The starting design is an 86-residue minibinder that rests its first two helices against a mostly helical face of its target, an EthD domain-containing protein from Agaricomycetes.

Target sequence: MTIRLLCFIKRLPGVSFEDFDHHWKNTHGRLVMTLSPIVEGRIKYIQLHCNAQSNALLQSATLPVMAYDGIAEFHAETVEEVLEMFGSKEYQEKVAFDEAALGFDRMAVQVMVGESHIPEPATK

Starting binder: LNKKALGLNKKQEAVLDKTMEKFRKMFPDYSEIFKDEGLSEKEQLDAGAMAFRRAMNYYAAENGFAVQDAAALDRLARDLVRELMQ

Co-folded model of the target and the binder:
């Protein structure tokens, strides 16, 4: 069974979205991809980057849009594997430092865990 | 490196020193990433300096202070990155 752990993240005040998004995609993400559990394929890492124009369209249609800049996803067999990675020396020495450089608001993070399910059509 | 331009007391300067130490350790990884992205030397300097400034502001806030002179911090960050790029 594969779980998906979603970290809803946003930048600190004063950090431009362009700079945050570029660093997250091109620097922070590459650092995360060097972590042993990810290199070994035990944890899969995916970034969902906010599309500001599309979110503005949703707001104009009066839909409740969350105020986050993106979602960091970790796919693993268990939540414990992801938590172990977060607590590892490797993570703390590399990724946690770069979270400061990224301009990421740690106090604003929201987390949830779920599992994917793809329903079949009613005419199955 | 002109640390005195930041006007920090001893405790605050220790935060700066520790942040600089961490950044120096990270810089080989940053350098490899920047080169793989195809950044020019100027772009690498800009990206590295921004990473340092943000990290320093983060750790300053975590330790209860703010770096007041943003221009002096930027100059120090750029000088540090230039040193590491040599």
């Amino acid at each position: 069974m594969t779980i998906r752990l979603l970290c809803f993240i946003k930048r600190l005040p004063g950090v431009s979205f362009e700079d945050f998004d570029h660093h997250w995609k091109n620097t922070h993400g590459r650092l995360v991809m060097t972590l042993s559990p990810i290199v070994e394929g035990r944890i899969k890492y995916i970034q969902l980057h906010c599309n500001a124009q599309s979110n503005a369209l949703l707001q104009s249609a009066t839909l409740p849009v969350m105020a986050y800049d993106g979602i960091a996803e970790f796919h693993a067999e268990t939540v414990e594997e992801v938590l172990e990675m977060f607590g590892s020396k490797e993570y703390q020495e590399k990724v946690a430092f770069d979270e400061a450089a990224l301009g990421f608001d740690r106090m604003a993070v929201q987390v949830m865990v779920g599992e994917s399910h793809i329903p079949e059509p009613a005419t199955k | 490196l002109n640390k005195k331009a930041l006007g920090l007391n001893k405790k605050q300067e220790a935060v700066l020193d520790k942040t600089m130490e961490k950044f120096r350790k990270m810089f080989p990884d940053y350098s490899e990433i920047f080169k793989d992205e195809g950044l020019s030397e100027k772009e690498q300097l800009d990206a590295g300096a921004m990473a340092f400034r943000r990290a320093m502001n983060y750790y300053a806030a975590e330790n209860g202070f703010a770096v007041q002179d943003a221009a002096a911090l930027d100059r120090l960050a750029r000088d540090l990155v230039r040193e590491l790029m040599q």

Binder residues K22, F23, M26, Y30, A55 and Y59 gather around the target's F97. Helix 1 also runs past target N26, T27, R30 and L31, while helix 2 reaches target D19, A100, A101 and R106. Every structure and effect here comes from a computer's prediction of the complex and its rating of the interface, not from measurement.

## Design 1: D36N and E37D

Q: On binder helix 1, D36 touches target R30 and E37 touches target N26. Is making both D36N and E37D predicted to be beneficial, detrimental or neutral?

A: Detrimental. N36 has no lasting contact, while D37 forms a salt bridge with target R30. Binder R54 also trades its salt bridge to target D19 for a hydrogen bond to the backbone of target A101. Either swap could be responsible, and neither is kept.

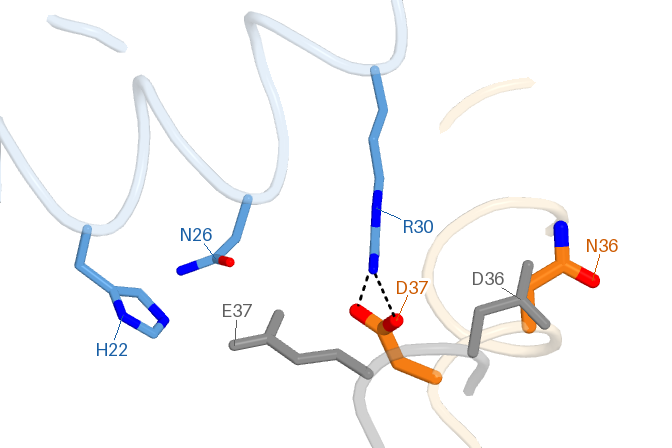
D36N and E37D near target H22, N26 and R30, with old side chains gray, new ones orange and target residues blue. The close-ups each come from a single predicted structure, whose polar contacts are dashed; the discussion ignores those that don't recur across predictions.

## Design 2: E37T

Q: This time only E37, the binder's contact with target N26, changes. What is the predicted binding consequence of E37T?

A: Decline, and a steep one. The binder can no longer be placed on the target with confidence. Threonine is short and branches near the backbone, so it may both lack reach and unsettle the helix.

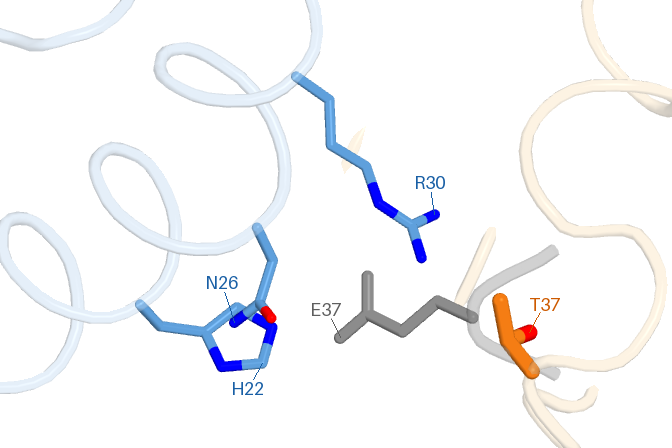
E37T laid onto the earlier design's pose, beside target H22, N26 and R30.

## Design 3: Y30F

Q: Binder Y30, on helix 1, lies against target T27, F97 and D98 and hydrogen-bonds to that aspartate. In the model, does Y30F tighten or loosen the complex?

A: It loosens it greatly. F30 keeps the same neighbors but has no hydroxyl to offer target D98. The lost hydrogen bond is the likely cause, since covering a carboxylate without giving it a partner is costly.

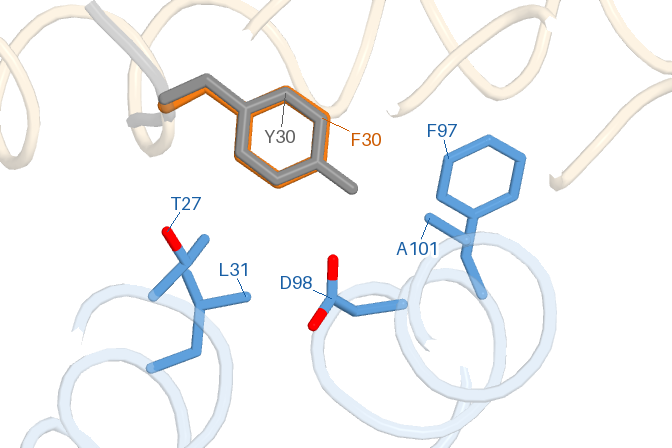
Y30F among target T27, L31, F97, D98 and A101.

## Design 4: I33W

Q: One turn along, binder I33 nestles against target T27, R30 and L31. With I33W, would the modelled complex be more or less stable?

A: Much less stable. Tryptophan touches the same residues, so the contacts alone don't explain the drop. Its double ring may be too bulky for this spot.

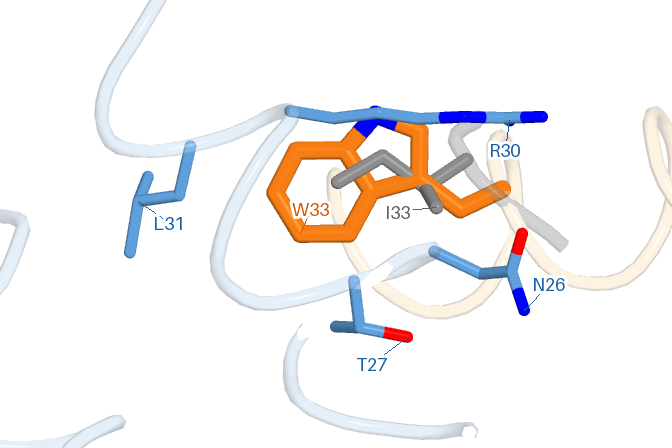
I33W beside target N26, T27, R30 and L31.

## Design 5: Y59P

Q: On binder helix 2, Y59 leans on target F97 and A100. Which label fits the prediction for Y59P: beneficial, detrimental or neutral?

A: Detrimental. P59 has no steady hold on the target. Binder Y30 also loses target F97, and binder A55 loses target A100 and A101, although binder Y58 gains contact with target E99 and a hydrogen bond to the backbone of target F104. Proline probably distorts the helix as well as removing a useful ring.

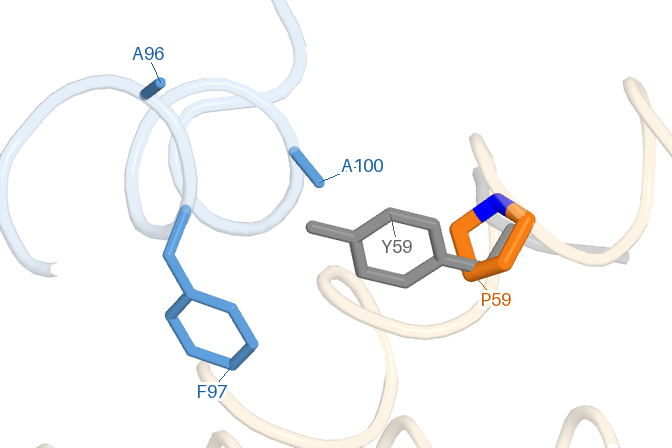
Y59P near target A96, F97 and A100.

## Design 6: Y58K

Q: Next door, binder Y58 rests on target A100 and R106. What verdict describes the effect of Y58K on computed binding?

A: Decline, by a wide margin. K58 keeps only target A100, while binder Y30 slips off target F97 and binder A55 off target A100. Lysine lacks a flat packing surface, and its positive charge may repel target R106.

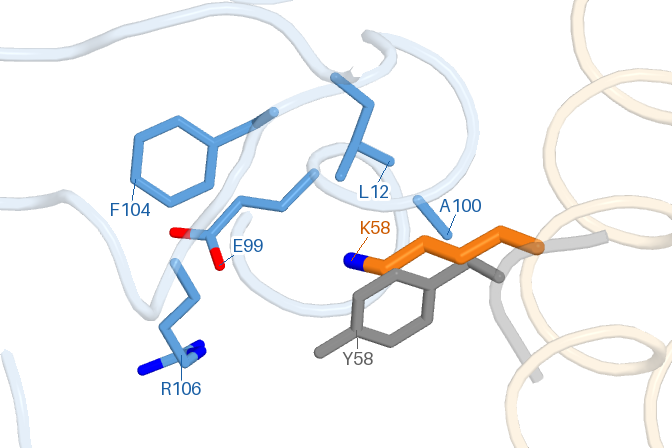
Y58K with target L12, E99, A100, F104 and R106.

## Design 7: F23Y

Q: F23, on binder helix 1, meets the ring of target F97. Does F23Y tighten or loosen the modelled complex?

A: Neither; it is essentially unchanged. Y23 still meets target F97, suggesting that the ring does the work and the hydroxyl adds little. The swap is not kept.

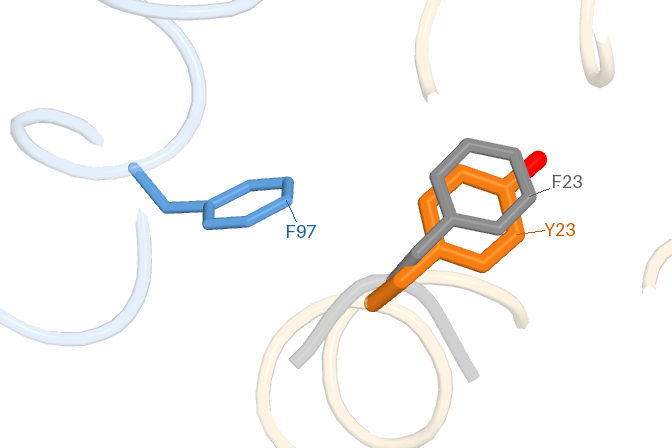
F23Y next to target F97.

## Design 8: A71E

Q: Binder A71 sits on helix 3, with no regular target contact. If A71E goes in, is the complex expected to be more or less stable?

A: About equally stable. E71 doesn't engage the target either, which probably explains the indifference. The starting binder remains the best design so far.

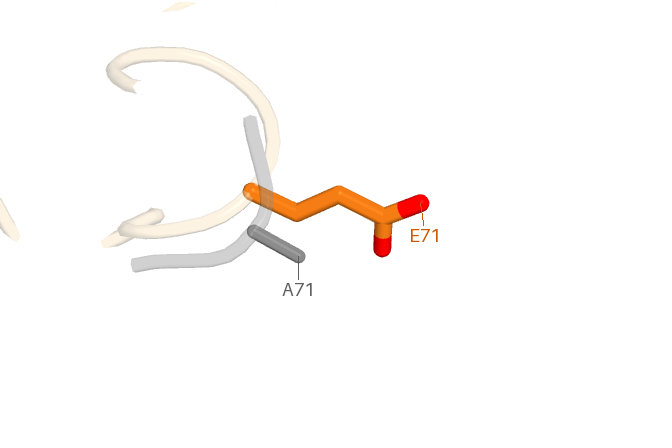
A71E, with no target residue close enough to draw.

## Design 9: E21S and R54T

Q: Binder E21, on helix 1, has no consistent target contact. Binder R54, on helix 2, forms a salt bridge with target D19 and touches target A101. Are E21S and R54T together predicted to be beneficial, detrimental or neutral?

A: Beneficial. S21 stays off the interface, and T54 keeps target A101 but gives up the salt bridge. A compact side chain may fit more easily there, though neither swap can be credited alone. Both carry forward in the best design so far.

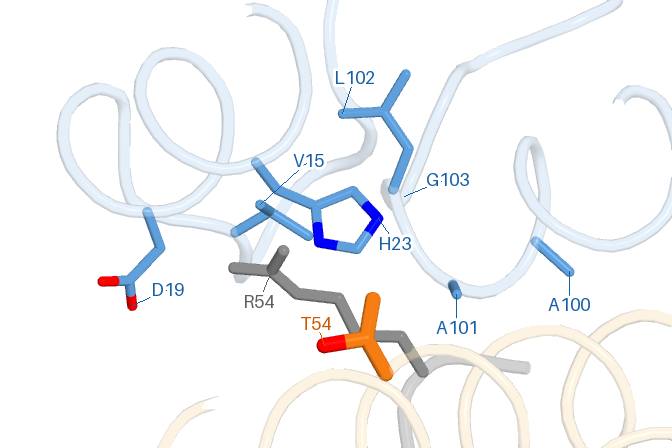
R54T among target V15, D19, H23, A100, A101, L102 and G103.

## Design 10: M26W

Q: In this updated binder, M26 on helix 1 tucks against target L31, K94 and F97. What does M26W mean for predicted binding?

A: Decline, and a large one, even though W26 keeps those neighbors and adds target E93 and V95. Flexible methionine can probably follow this surface in a way that a rigid ring cannot. Touching more residues need not mean fitting better.

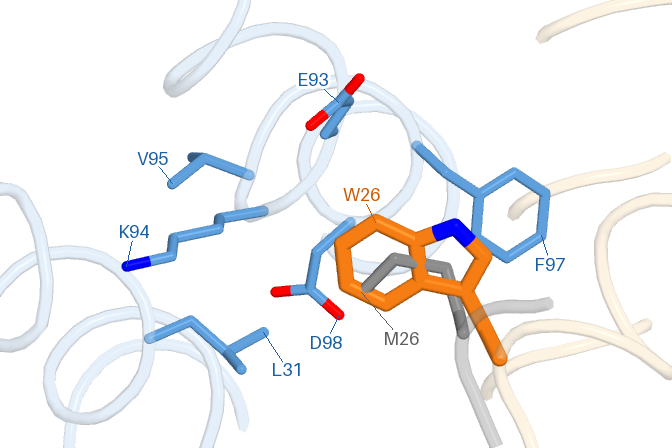
M26W with target L31, E93, K94, V95, F97 and D98.

## Design 11: E37M

Q: In the best design so far, binder E37 hydrogen-bonds to target H22 and touches target N26. In the model, does E37M tighten or loosen the complex?

A: It tightens it, and the swap is kept. M37 gives up the hydrogen bond and lies along target N26 and R30. Given the setbacks with the shorter threonine and, in a paired swap, aspartate, this position seems to reward reach. A long nonpolar chain may also suit the hydrocarbon stem of the target's arginine.

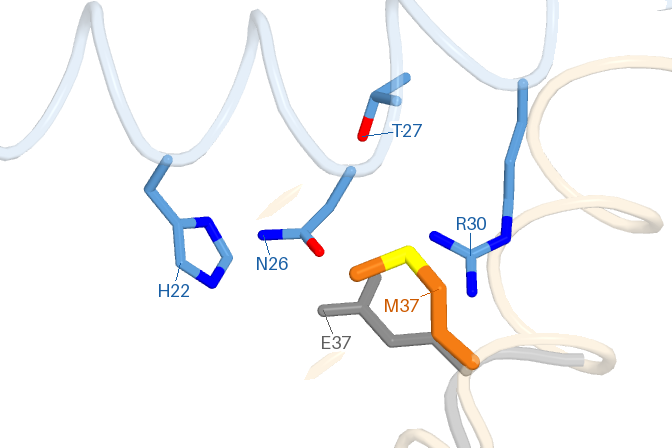
E37M beside target H22, N26, T27 and R30.

## Design 12: F34L

Q: Binder F34, on helix 1, only grazes target T27. Would F34L make the predicted complex more or less stable?

A: Far less stable. L34 still grazes target T27, but binder I33 loses its contact with that residue, and binder D36 loses the salt bridge to target R30 that it has in the best design so far. The phenylalanine may act as a prop that positions its neighbors.

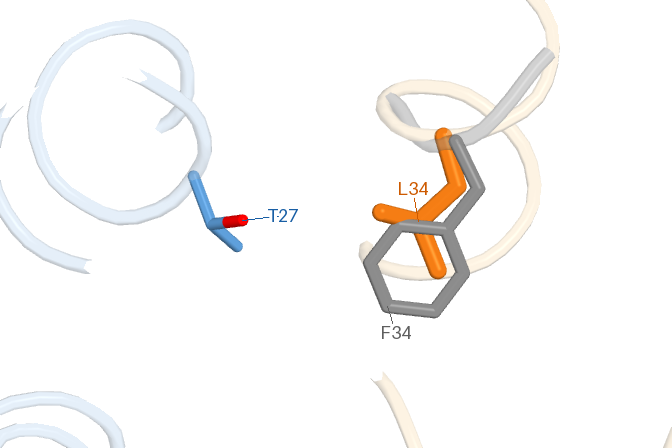
F34L near target T27.

## Design 13: Y58F

Q: Binder Y58 now sits against target L12, A100 and R106, with a hydrogen bond to the arginine. Does the model call Y58F beneficial, detrimental or neutral?

A: Neutral, so tyrosine stays. F58 keeps the packing without the hydrogen bond, and binder E62 gains a salt bridge to target R106, which may compensate. Read alongside Y58K, this suggests that the ring matters more than the hydroxyl here.

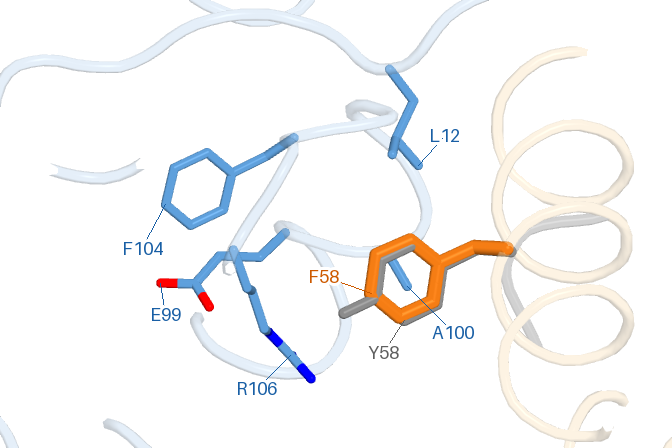
Y58F with target L12, E99, A100, F104 and R106.

## Design 14: A51D

Q: A51, on binder helix 2, lightly brushes target H23 and A101. Which word sums up the expected effect of A51D on binding?

A: Decline. D51 presses against target H23 and hydrogen-bonds to it, but the cost of drawing a charged group partly out of water may outweigh that gain. Alanine stays.

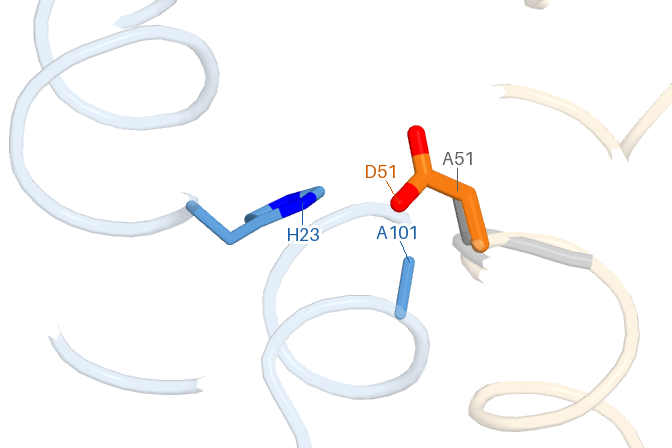
A51D beside target H23 and A101.

## Design 15: D36V

Q: Back on helix 1, binder D36 has its salt bridge with target R30. Does D36V tighten or loosen the computed complex?

A: Neither, to any clear degree. V36 only skims target R30, so the salt bridge seems to contribute little, as is common for charge pairs exposed to water. The swap is left behind.

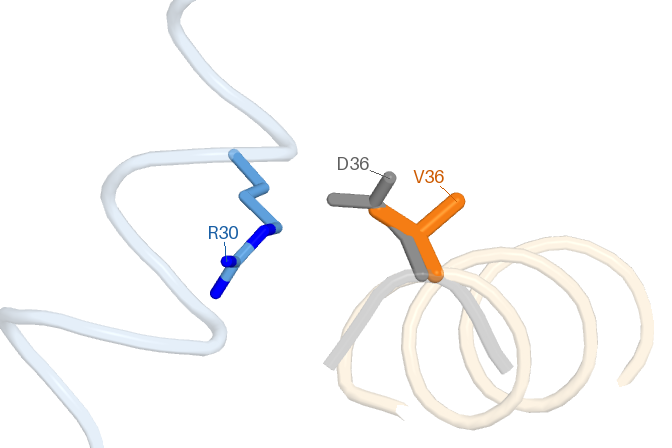
D36V next to target R30.

## Design 16: D29L

Q: Binder D29, also on helix 1, makes only glancing contact with target L31 and K94. With D29L, would the modelled complex be more or less stable?

A: More stable, and the swap is kept. L29 settles against both residues. Leucine plausibly suits target L31 and the hydrocarbon stretch of target K94 better than a short, charged side chain does.

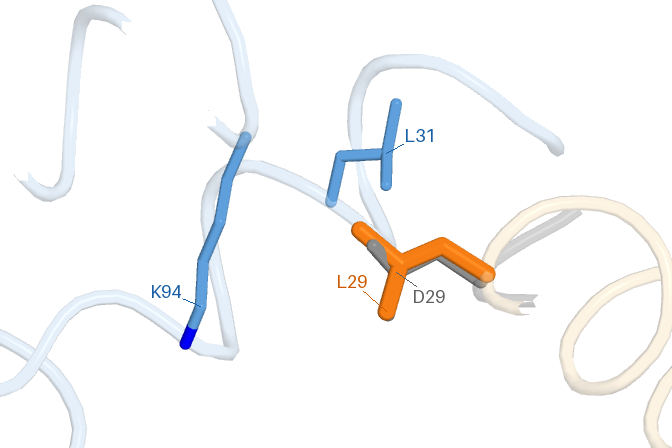
D29L beside target L31 and K94.

## The resulting binder

The best design overall carries E21S, D29L, E37M and R54T. Its interface is predicted with confidence and rates far better than that of the starting binder.

Final binder: LNKKALGLNKKQEAVLDKTMSKFRKMFPLYSEIFKDMGLSEKEQLDAGAMAFRTAMNYYAAENGFAVQDAAALDRLARDLVRELMQ

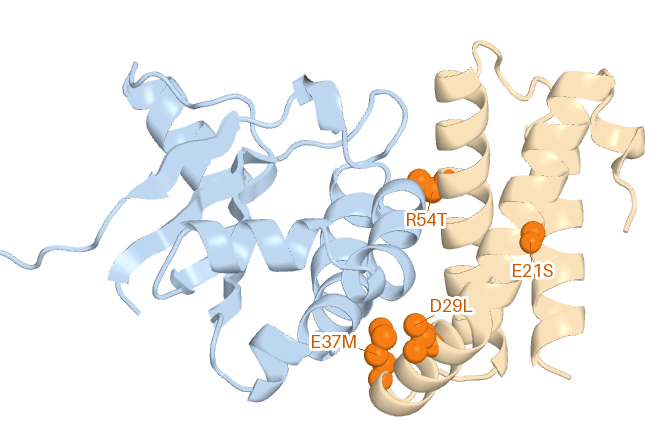
The whole final complex, with the target pale blue, the binder pale orange and the side chains changed from the start as orange spheres.

## What this target wants

The predictions favor a largely nonpolar collar around target F97, formed by binder K22, F23, M26, Y30, A55 and Y59. Within it, they call for tyrosine at 30, whose hydroxyl pairs with target D98, while 23 accepts phenylalanine or tyrosine. Either ring also serves at binder position 58, facing target L12, A100 and R106.

Along binder helix 1, they favor nonpolar side chains of moderate bulk: M26, L29 and I33 around target L31, and the long M37 against target N26 and R30. Binder F34 appears to support this face despite hardly touching the target. Salt bridges look less important, since the one from binder D36 is dispensable and the one from R54 disappears in an improved design.

The predictions argue against tryptophan at binder positions 26 and 33, leucine at 34, threonine at 37, aspartate at 51, lysine at 58 and proline at 59.